Nanobody substitutions against ThiS

The starting design is a nanobody (VHH) modelled against the thiamine biosynthesis protein ThiS from Actinomycetota. All structures and binding changes here are computed predictions, not laboratory measurements. Numbering is sequential along each chain, not by an antibody scheme.

Target: MTNVVQSVGKSLSVPTVTVKLPAAFHVLTGGRRQLPGEGENIRDVLVDVDRECPGVLDRLMDQEGSVKRYVNVYRNDNDIRGLDGLETKVENQDVIWIVPAVAGGSGTARIEESR

Starting design: EVQLVESGGGVVQPGGSLRLSCAASGSIRRIYLMAWYRQAPGKQRELVALIDSDGVKLSADSVKGRFTISRVNAKDTVYLQMNSLRPEDTALYYCYMDIETRDGVDGYWGQGTLVTVSS

Predicted complex (target, then binder):
Amino acid sequence: MTNVVQSVGKSLSVPTVTVKLPAAFHVLTGGRRQLPGEGENIRDVLVDVDRECPGVLDRLMDQEGSVKRYVNVYRNDNDIRGLDGLETKVENQDVIWIVPAVAGGSGTARIEESR
Amino acid sequence: EVQLVESGGGVVQPGGSLRLSCAASGSIRRIYLMAWYRQAPGKQRELVALIDSDGVKLSADSVKGRFTISRVNAKDTVYLQMNSLRPEDTALYYCYMDIETRDGVDGYWGQGTLVTVSS
Repeated sequence: MTNVVQSVGKSLSVPTVTVKLPAAFHVLTGGRRQLPGEGENIRDVLVDVDRECPGVLDRLMDQEGSVKRYVNVYRNDNDIRGLDGLETKVENQDVIWIVPAVAGGSGTARIEESR
Repeated sequence: EVQLVESGGGVVQPGGSLRLSCAASGSIRRIYLMAWYRQAPGKQRELVALIDSDGVKLSADSVKGRFTISRVNAKDTVYLQMNSLRPEDTALYYCYMDIETRDGVDGYWGQGTLVTVSS
């Protein structure tokens, strides 16, 4: 809840959401497991998060601008693949989940980038 | 070093119930996210349900109202209560956890436990 002061210049006209990140992003966020993000859709929110924590977008998106296969993105309870993908509109106080998809490995596995 | 072991899978009739459990062992400092995934033959592994360290939950649409995820932090264990089972729930169910060790935070997967729903 530390974004009340910092929202003076940004959040009044643009939705502010909570982005929840899995272990693979921990090094990029300084240990933070969730961050505020601002934007009208998922793509804009993720761009905003990347501005604060550089590298997040590169880890999420492939060369074609699509979400990489080893993660999935949910807006609240809904997988964005069943909505408008990265163009899915968000509303103030939505929760955006970045969740792991399968990466190989026996008994222990690390989230791996592919492509 | 860190290992996740699933249990509780088996064969059950449609409409039946099963309870899956997954315990983490090893040099664990803290567990953040705990989740269940499943993979049916010929399909990609999909999220079934997750629970974060604050107890916030998310479940796939296909299992909402039927499956309940829970965790017991003192046992480093996550559970999946599966009710009103259907043939399409047949899959290998995998446990996933975000675990902090002295080497940092990383994601870990179990080996899977098979659930078969058939008459």

The binder's CDR2 and nearby framework lie against a strand surface bearing the target's Lys20, Tyr74, Trp97 and Val99. CDR3 reaches the target's Ala23, Pro100 and Arg110, while framework Tyr37 and Arg45 meet the target's Pro100 and Val102. Each round modifies the parent sequence, meaning the best design so far.

Round 1. p.Asp98Asn removes the charge from a CDR3 residue that touches the target's Ala23 and hydrogen-bonds to its backbone. Predicted binding worsens sharply, and the parent stays. The variant cannot be placed reliably. A carboxylate may accept that hydrogen bond better than a neutral amide does.

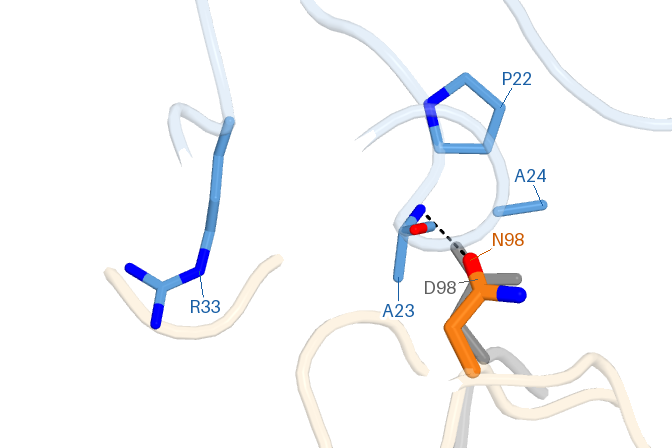
The p.Asp98Asn site, with the old side chain gray, the new one orange and target residues Pro22, Ala23, Ala24 and Arg33 blue. The close-ups each come from a single predicted structure, whose polar contacts are dashed; the discussion ignores those that don't recur across predictions.

Round 2. p.Leu50Thr + p.Leu58Pro + p.Tyr96Asn replaces CDR2 Leu50, against the target's Trp97 and Val99; CDR2 Leu58, against its Tyr74 and Trp97; and CDR3 Tyr96, against its Pro100. There is reason to expect much weaker binding, and the set is dropped. No dependable pose emerges. Lost hydrophobic surface is a plausible cause, though no single substitution can be blamed.

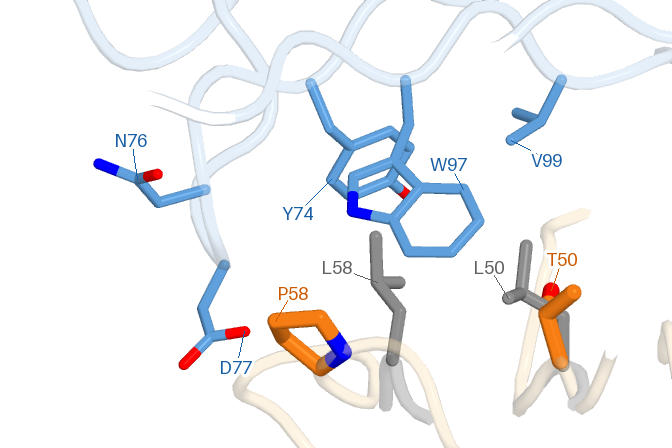
p.Leu58Pro and p.Leu50Thr laid onto the parent's pose, near target Tyr74, Trp97 and Val99.

Round 3. p.Asp52Asn neutralizes a CDR2 residue salt-bridged to the target's Lys20. Relative to the parent, predicted binding persists about unchanged, and Asp52 stays. Asn52 only grazes the target's Lys20 and Trp97, and binder Leu50 loses contact with target Val99. The exposed salt bridge apparently contributes little.

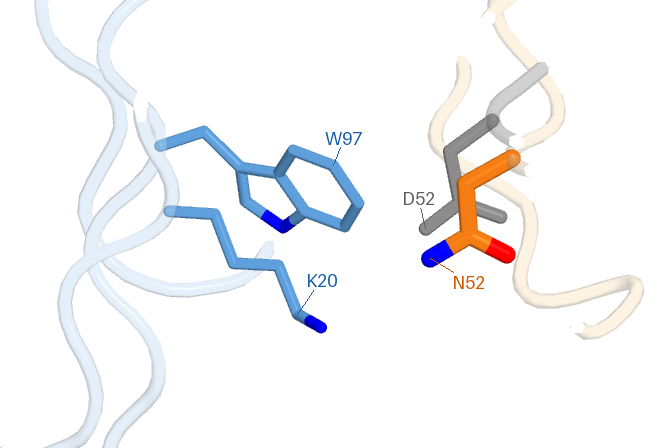
p.Asp52Asn beside target Lys20 and Trp97.

Round 4. p.Asp106Tyr replaces a CDR3 residue salt-bridged to the target's Arg110. For this variant the predicted strength of binding grows, and it becomes the parent. Tyr106 merely brushes the target's Ala23 and Glu113, so the contacts do not explain the gain.

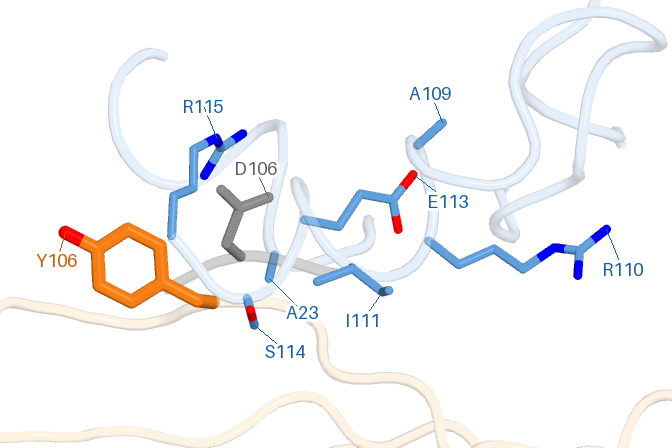
p.Asp106Tyr with target Ala23, Arg110 and Glu113.

Round 5. p.Ser59Ala + p.Val105Phe + p.Gly107Val alters CDR2 Ser59, which grazes the target's Asp77; CDR3 Val105, now resting on its His26; and CDR3 Gly107, which grazes its Ala23. Under this set, modelled affinity moves downward, and the parent stays. Ala59 and Phe105 keep their predecessors' contacts, and Val107 adds one with the target's Ile111. These contacts offer no clear cause.

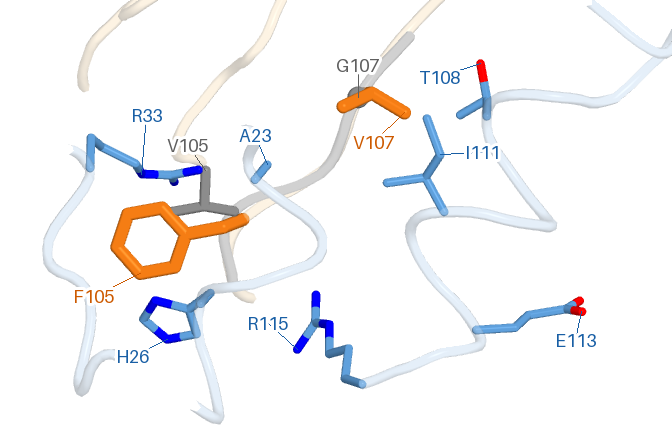
p.Val105Phe and p.Gly107Val near target Ala23, His26 and Ile111.

Round 6. p.Tyr96Leu removes the CDR3 ring lying against the target's Pro100. Predicted binding worsens greatly, so Tyr96 remains. The variant finds no convincing pose. Aromatic faces stack well on proline, and a branched aliphatic chain is probably a poor replacement.

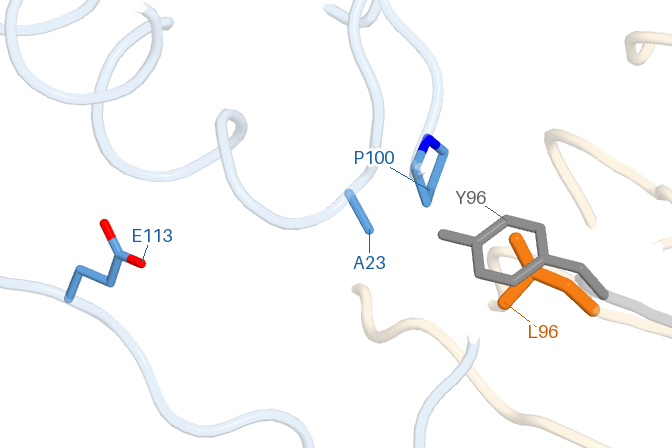
p.Tyr96Leu near target Ala23 and Pro100.

Round 7. p.Leu58Asn puts an amide where CDR2 contacts the target's Tyr74 and Trp97. There is reason to expect far weaker binding, and the substitution is discarded. Its placement is too uncertain to read contacts from. A short polar side chain likely covers the two rings poorly.

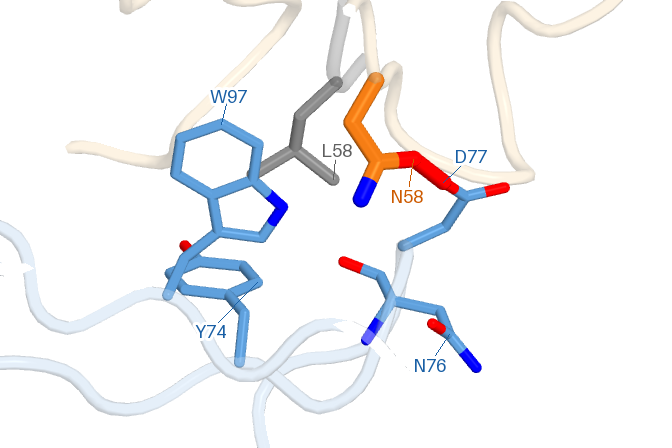
p.Leu58Asn beside target Tyr74, Asp77 and Trp97.

Round 8. p.Leu58Met puts an unbranched, sulfur-containing chain at the same site against the target's Tyr74 and Trp97. Relative to the parent, predicted binding improves, and Met58 is carried forward. The pose shifts, and Met58 keeps both ring contacts while also reaching the target's Asp77. Its length and flexibility may give a closer fit while preserving hydrophobic cover.

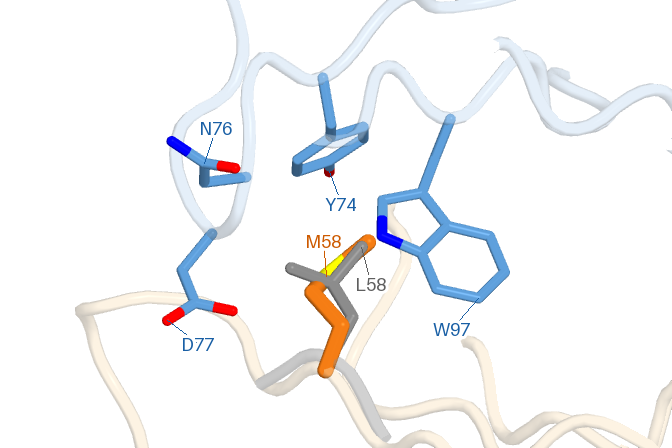
p.Leu58Met beside target Tyr74, Asp77 and Trp97.

Round 9. p.Leu33Val shortens a CDR1 residue that only just reaches the target's Trp97. For this variant the predicted strength of binding shrinks, and the parent stays. Val33 has no consistent target contact. The shorter chain probably leaves unfilled space at the interface.

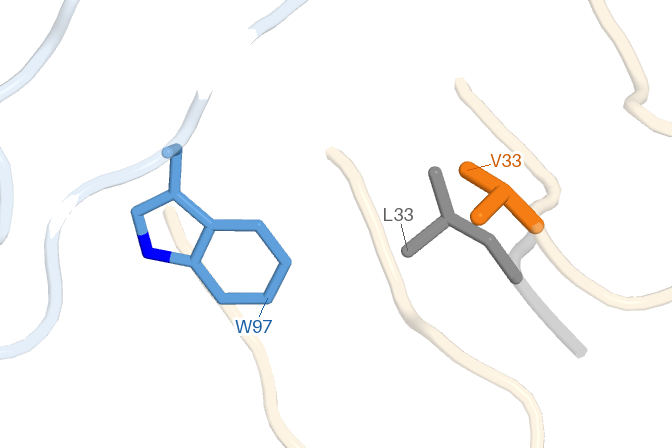
p.Leu33Val near target Trp97.

Round 10. p.Asp52Leu + p.Met58Ala + p.Ser59Arg changes three CDR2 residues. Asp52 pairs with the target's Lys20 and now touches its Trp97, Met58 contacts its Tyr74, Asp77 and Trp97, and Ser59 grazes its Asp77. Under this set, modelled affinity moves steeply downward, and nothing is kept. No trustworthy pose results. Truncating Met58 is a likely contributor, but its effect is not isolated.

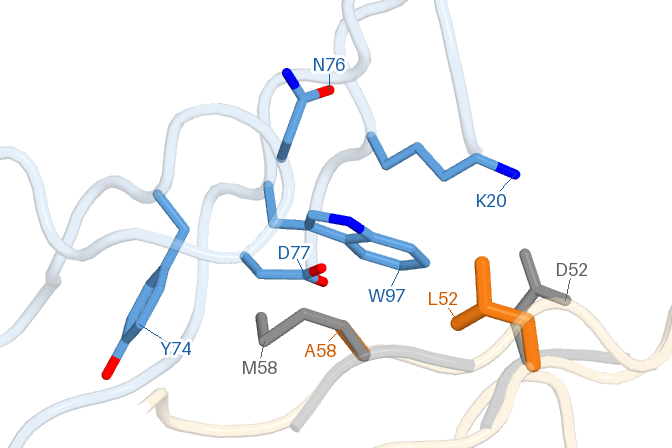
p.Met58Ala and p.Asp52Leu laid onto the parent's pose, near target Lys20, Tyr74 and Trp97.

Round 11. p.Tyr96Leu again replaces the ring on the target's Pro100, now with Met58 in the binder. Predicted binding worsens sharply, and Tyr96 is retained. Leu96 still contacts the target's Pro100, in a shifted pose. This suggests that reaching the proline is not enough, and that tyrosine's flat ring or its hydroxyl matters.

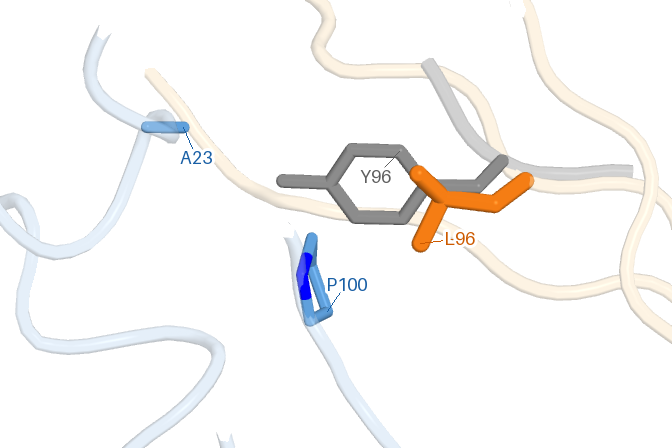
p.Tyr96Leu with target Ala23 and Pro100.

Round 12. p.Met58Pro replaces the CDR2 side chain spanning the target's Tyr74, Asp77 and Trp97. There is reason to expect weaker binding, and Met58 stays. The pose moves, Pro58 retains only the Trp97 contact, and binder Asp54 gains a salt bridge to target Lys20. Proline is probably too short to cover both rings, and may also strain the backbone.

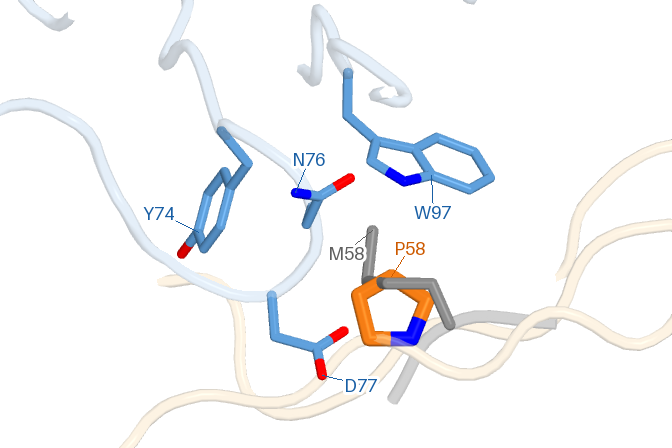
p.Met58Pro beside target Tyr74, Asp77 and Trp97.

Round 13. p.Asp52Glu + p.Met58Lys + p.Asp98Phe alters the binder's partner for target Lys20 and Trp97, its contact with target Tyr74, Asp77 and Trp97, and its hydrogen bond to target Ala23. Relative to the parent, predicted binding deteriorates severely, and the set is dropped. The complex cannot be modelled with confidence. Lys58 brings charge to an aromatic patch and Phe98 has no side-chain hydrogen-bonding group, so either could contribute.

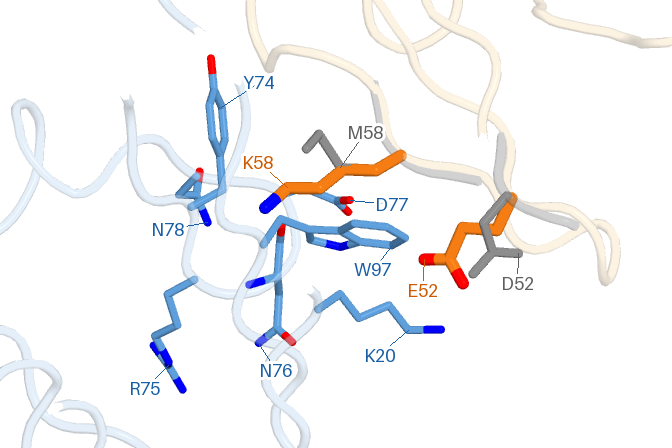
p.Met58Lys and p.Asp52Glu laid onto the parent's pose, near target Lys20, Tyr74, Asp77 and Trp97.

Round 14. p.Leu50Asn + p.Tyr96Val + p.Gly107Gln replaces Leu50 on the target's Trp97, Tyr96 on its Pro100, and Gly107 at the edge of its Ala23. For this variant the predicted strength of binding shrinks greatly, and the parent stays. The pose is unresolved. Losing Tyr96 could suffice, judging by rounds 6 and 11, so the other two substitutions remain hard to assess.

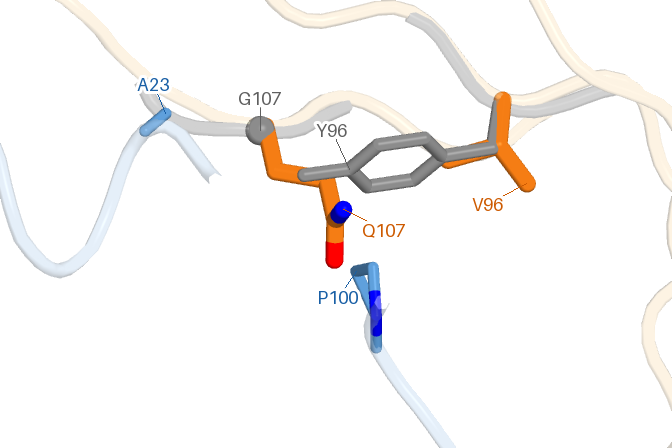
p.Gly107Gln and p.Tyr96Val laid onto the parent's pose, near target Ala23 and Pro100.

Round 15. p.Leu33Phe + p.Val105Ala + p.Gly107Thr changes Leu33, which grazes the target's Trp97; Val105, against its Ala23 and His26; and Gly107, in faint contact with its Ala23. Under this set, modelled affinity moves upward, and all three enter the parent. In a shifted pose, Phe33 contacts the target's Lys20, Leu21, Pro22, Trp97 and Val99. Ala105 sits against the target's Ala23 and Ala24, while Thr107 touches its Pro100 and hydrogen-bonds to its Ala109 backbone.

Binder Tyr32 and Leu50 pick up target Pro22 and Val99 respectively, although binder Arg30 comes near the like-charged target Arg33. Framework Tyr37 and Arg45 release target Pro100 and Val102. Phe33 plausibly fills space that leucine and valine leave open, but the credit belongs to the set.

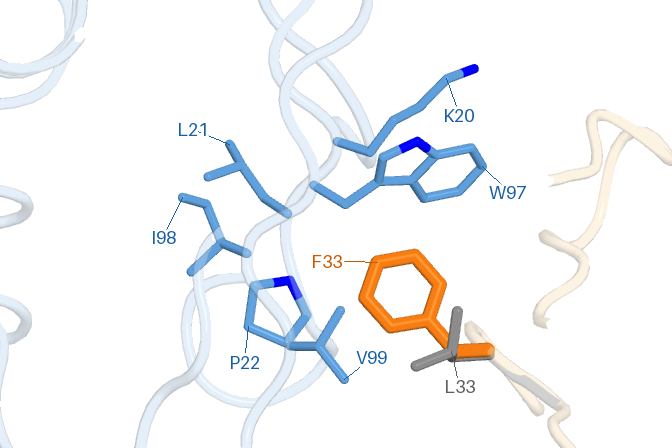
p.Leu33Phe, with the old binder laid onto the new pose, among target Lys20, Leu21, Pro22, Trp97 and Val99.

Round 16. p.Ser53Arg replaces a CDR2 residue hydrogen-bonded to the target's Arg33. Predicted binding holds about level, and Ser53 stays. Arg53 lies against that arginine, and binder Lys64 gains a packing contact with target Asp77. The added packing may offset the lost bond and the charge repulsion.

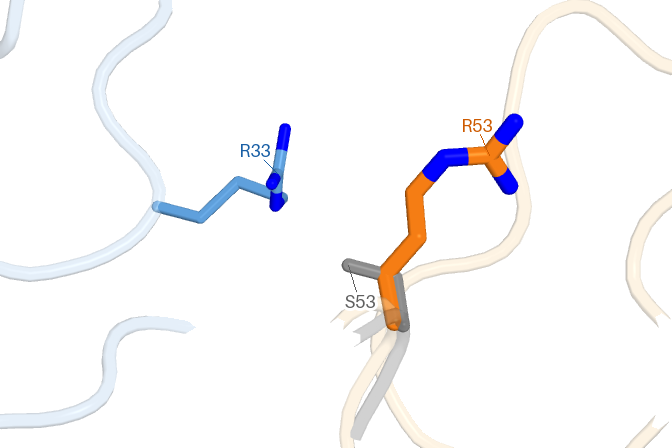
p.Ser53Arg beside target Arg33.

Round 17. p.Val56Ser + p.Ala105Ser + p.Thr107Gly alters CDR2 Val56, on the target's Lys20 and Trp97; Ala105, on its Ala23 and Ala24; and Thr107, on its Pro100 and Ala109. There is reason to expect weaker binding, and the set is not kept. Ser56 hydrogen-bonds to the target's Lys20 and still touches its Trp97, but Ser105 and Gly107 make only glancing contacts. As the pose shifts, binder Tyr37 and Arg45 regain target Pro100 and Val102, and binder Asp52 pairs with target Arg33. Binder Tyr32 leaves target Pro22 and Ala23. Looser packing around that helix may outweigh the added contacts.

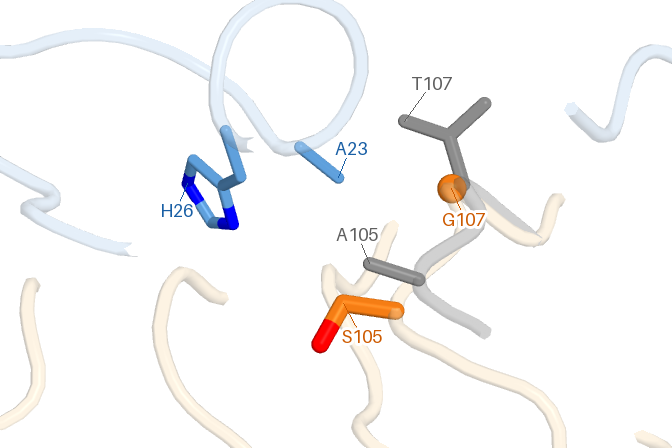
p.Thr107Gly and p.Ala105Ser, with the old binder laid onto the new pose, near target Ala23 and His26.

The best design is the round 15 variant, p.Leu33Phe + p.Leu58Met + p.Val105Ala + p.Asp106Tyr + p.Gly107Thr relative to the start. It is predicted to bind far better than the starting design, with a confidently modelled interface.

Final design: EVQLVESGGGVVQPGGSLRLSCAASGSIRRIYFMAWYRQAPGKQRELVALIDSDGVKMSADSVKGRFTISRVNAKDTVYLQMNSLRPEDTALYYCYMDIETRDGAYTYWGQGTLVTVSS

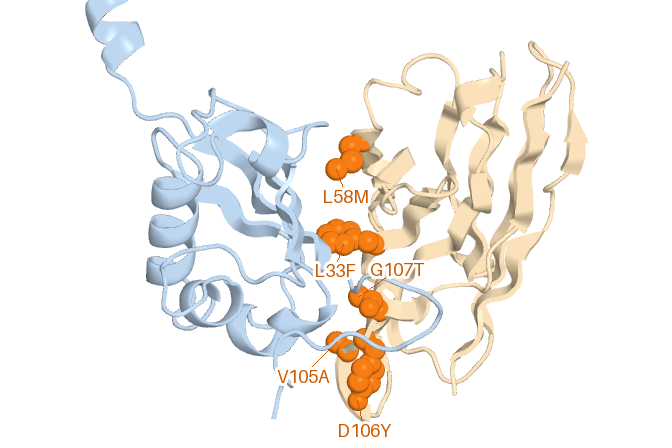
The final complex, with the target pale blue, the binder pale orange and side chains that differ from the start as orange spheres.

For this target, the predictions favor hydrophobic cover over its Tyr74, Trp97 and Val99. Binder position 58 does best with methionine, tolerates leucine, and fares poorly with asparagine or proline. Leu50 covers the same surface, though it is never varied alone. Position 33 appears to need bulk, with phenylalanine in the best design and valine apparently too small. In CDR3, the predictions strongly favor Tyr96 on the target's Pro100 and Asp98 at its Ala23 backbone. They also favor Tyr106, for unclear reasons, and Ala105 and Thr107 in combination with Phe33.

The salt bridges from binder positions 52 and 106 and the hydrogen bond from position 53 appear individually dispensable. The changes to avoid are removing the ring at binder position 96, neutralizing Asp98, and shortening the hydrophobic side chains that face the target's Trp97.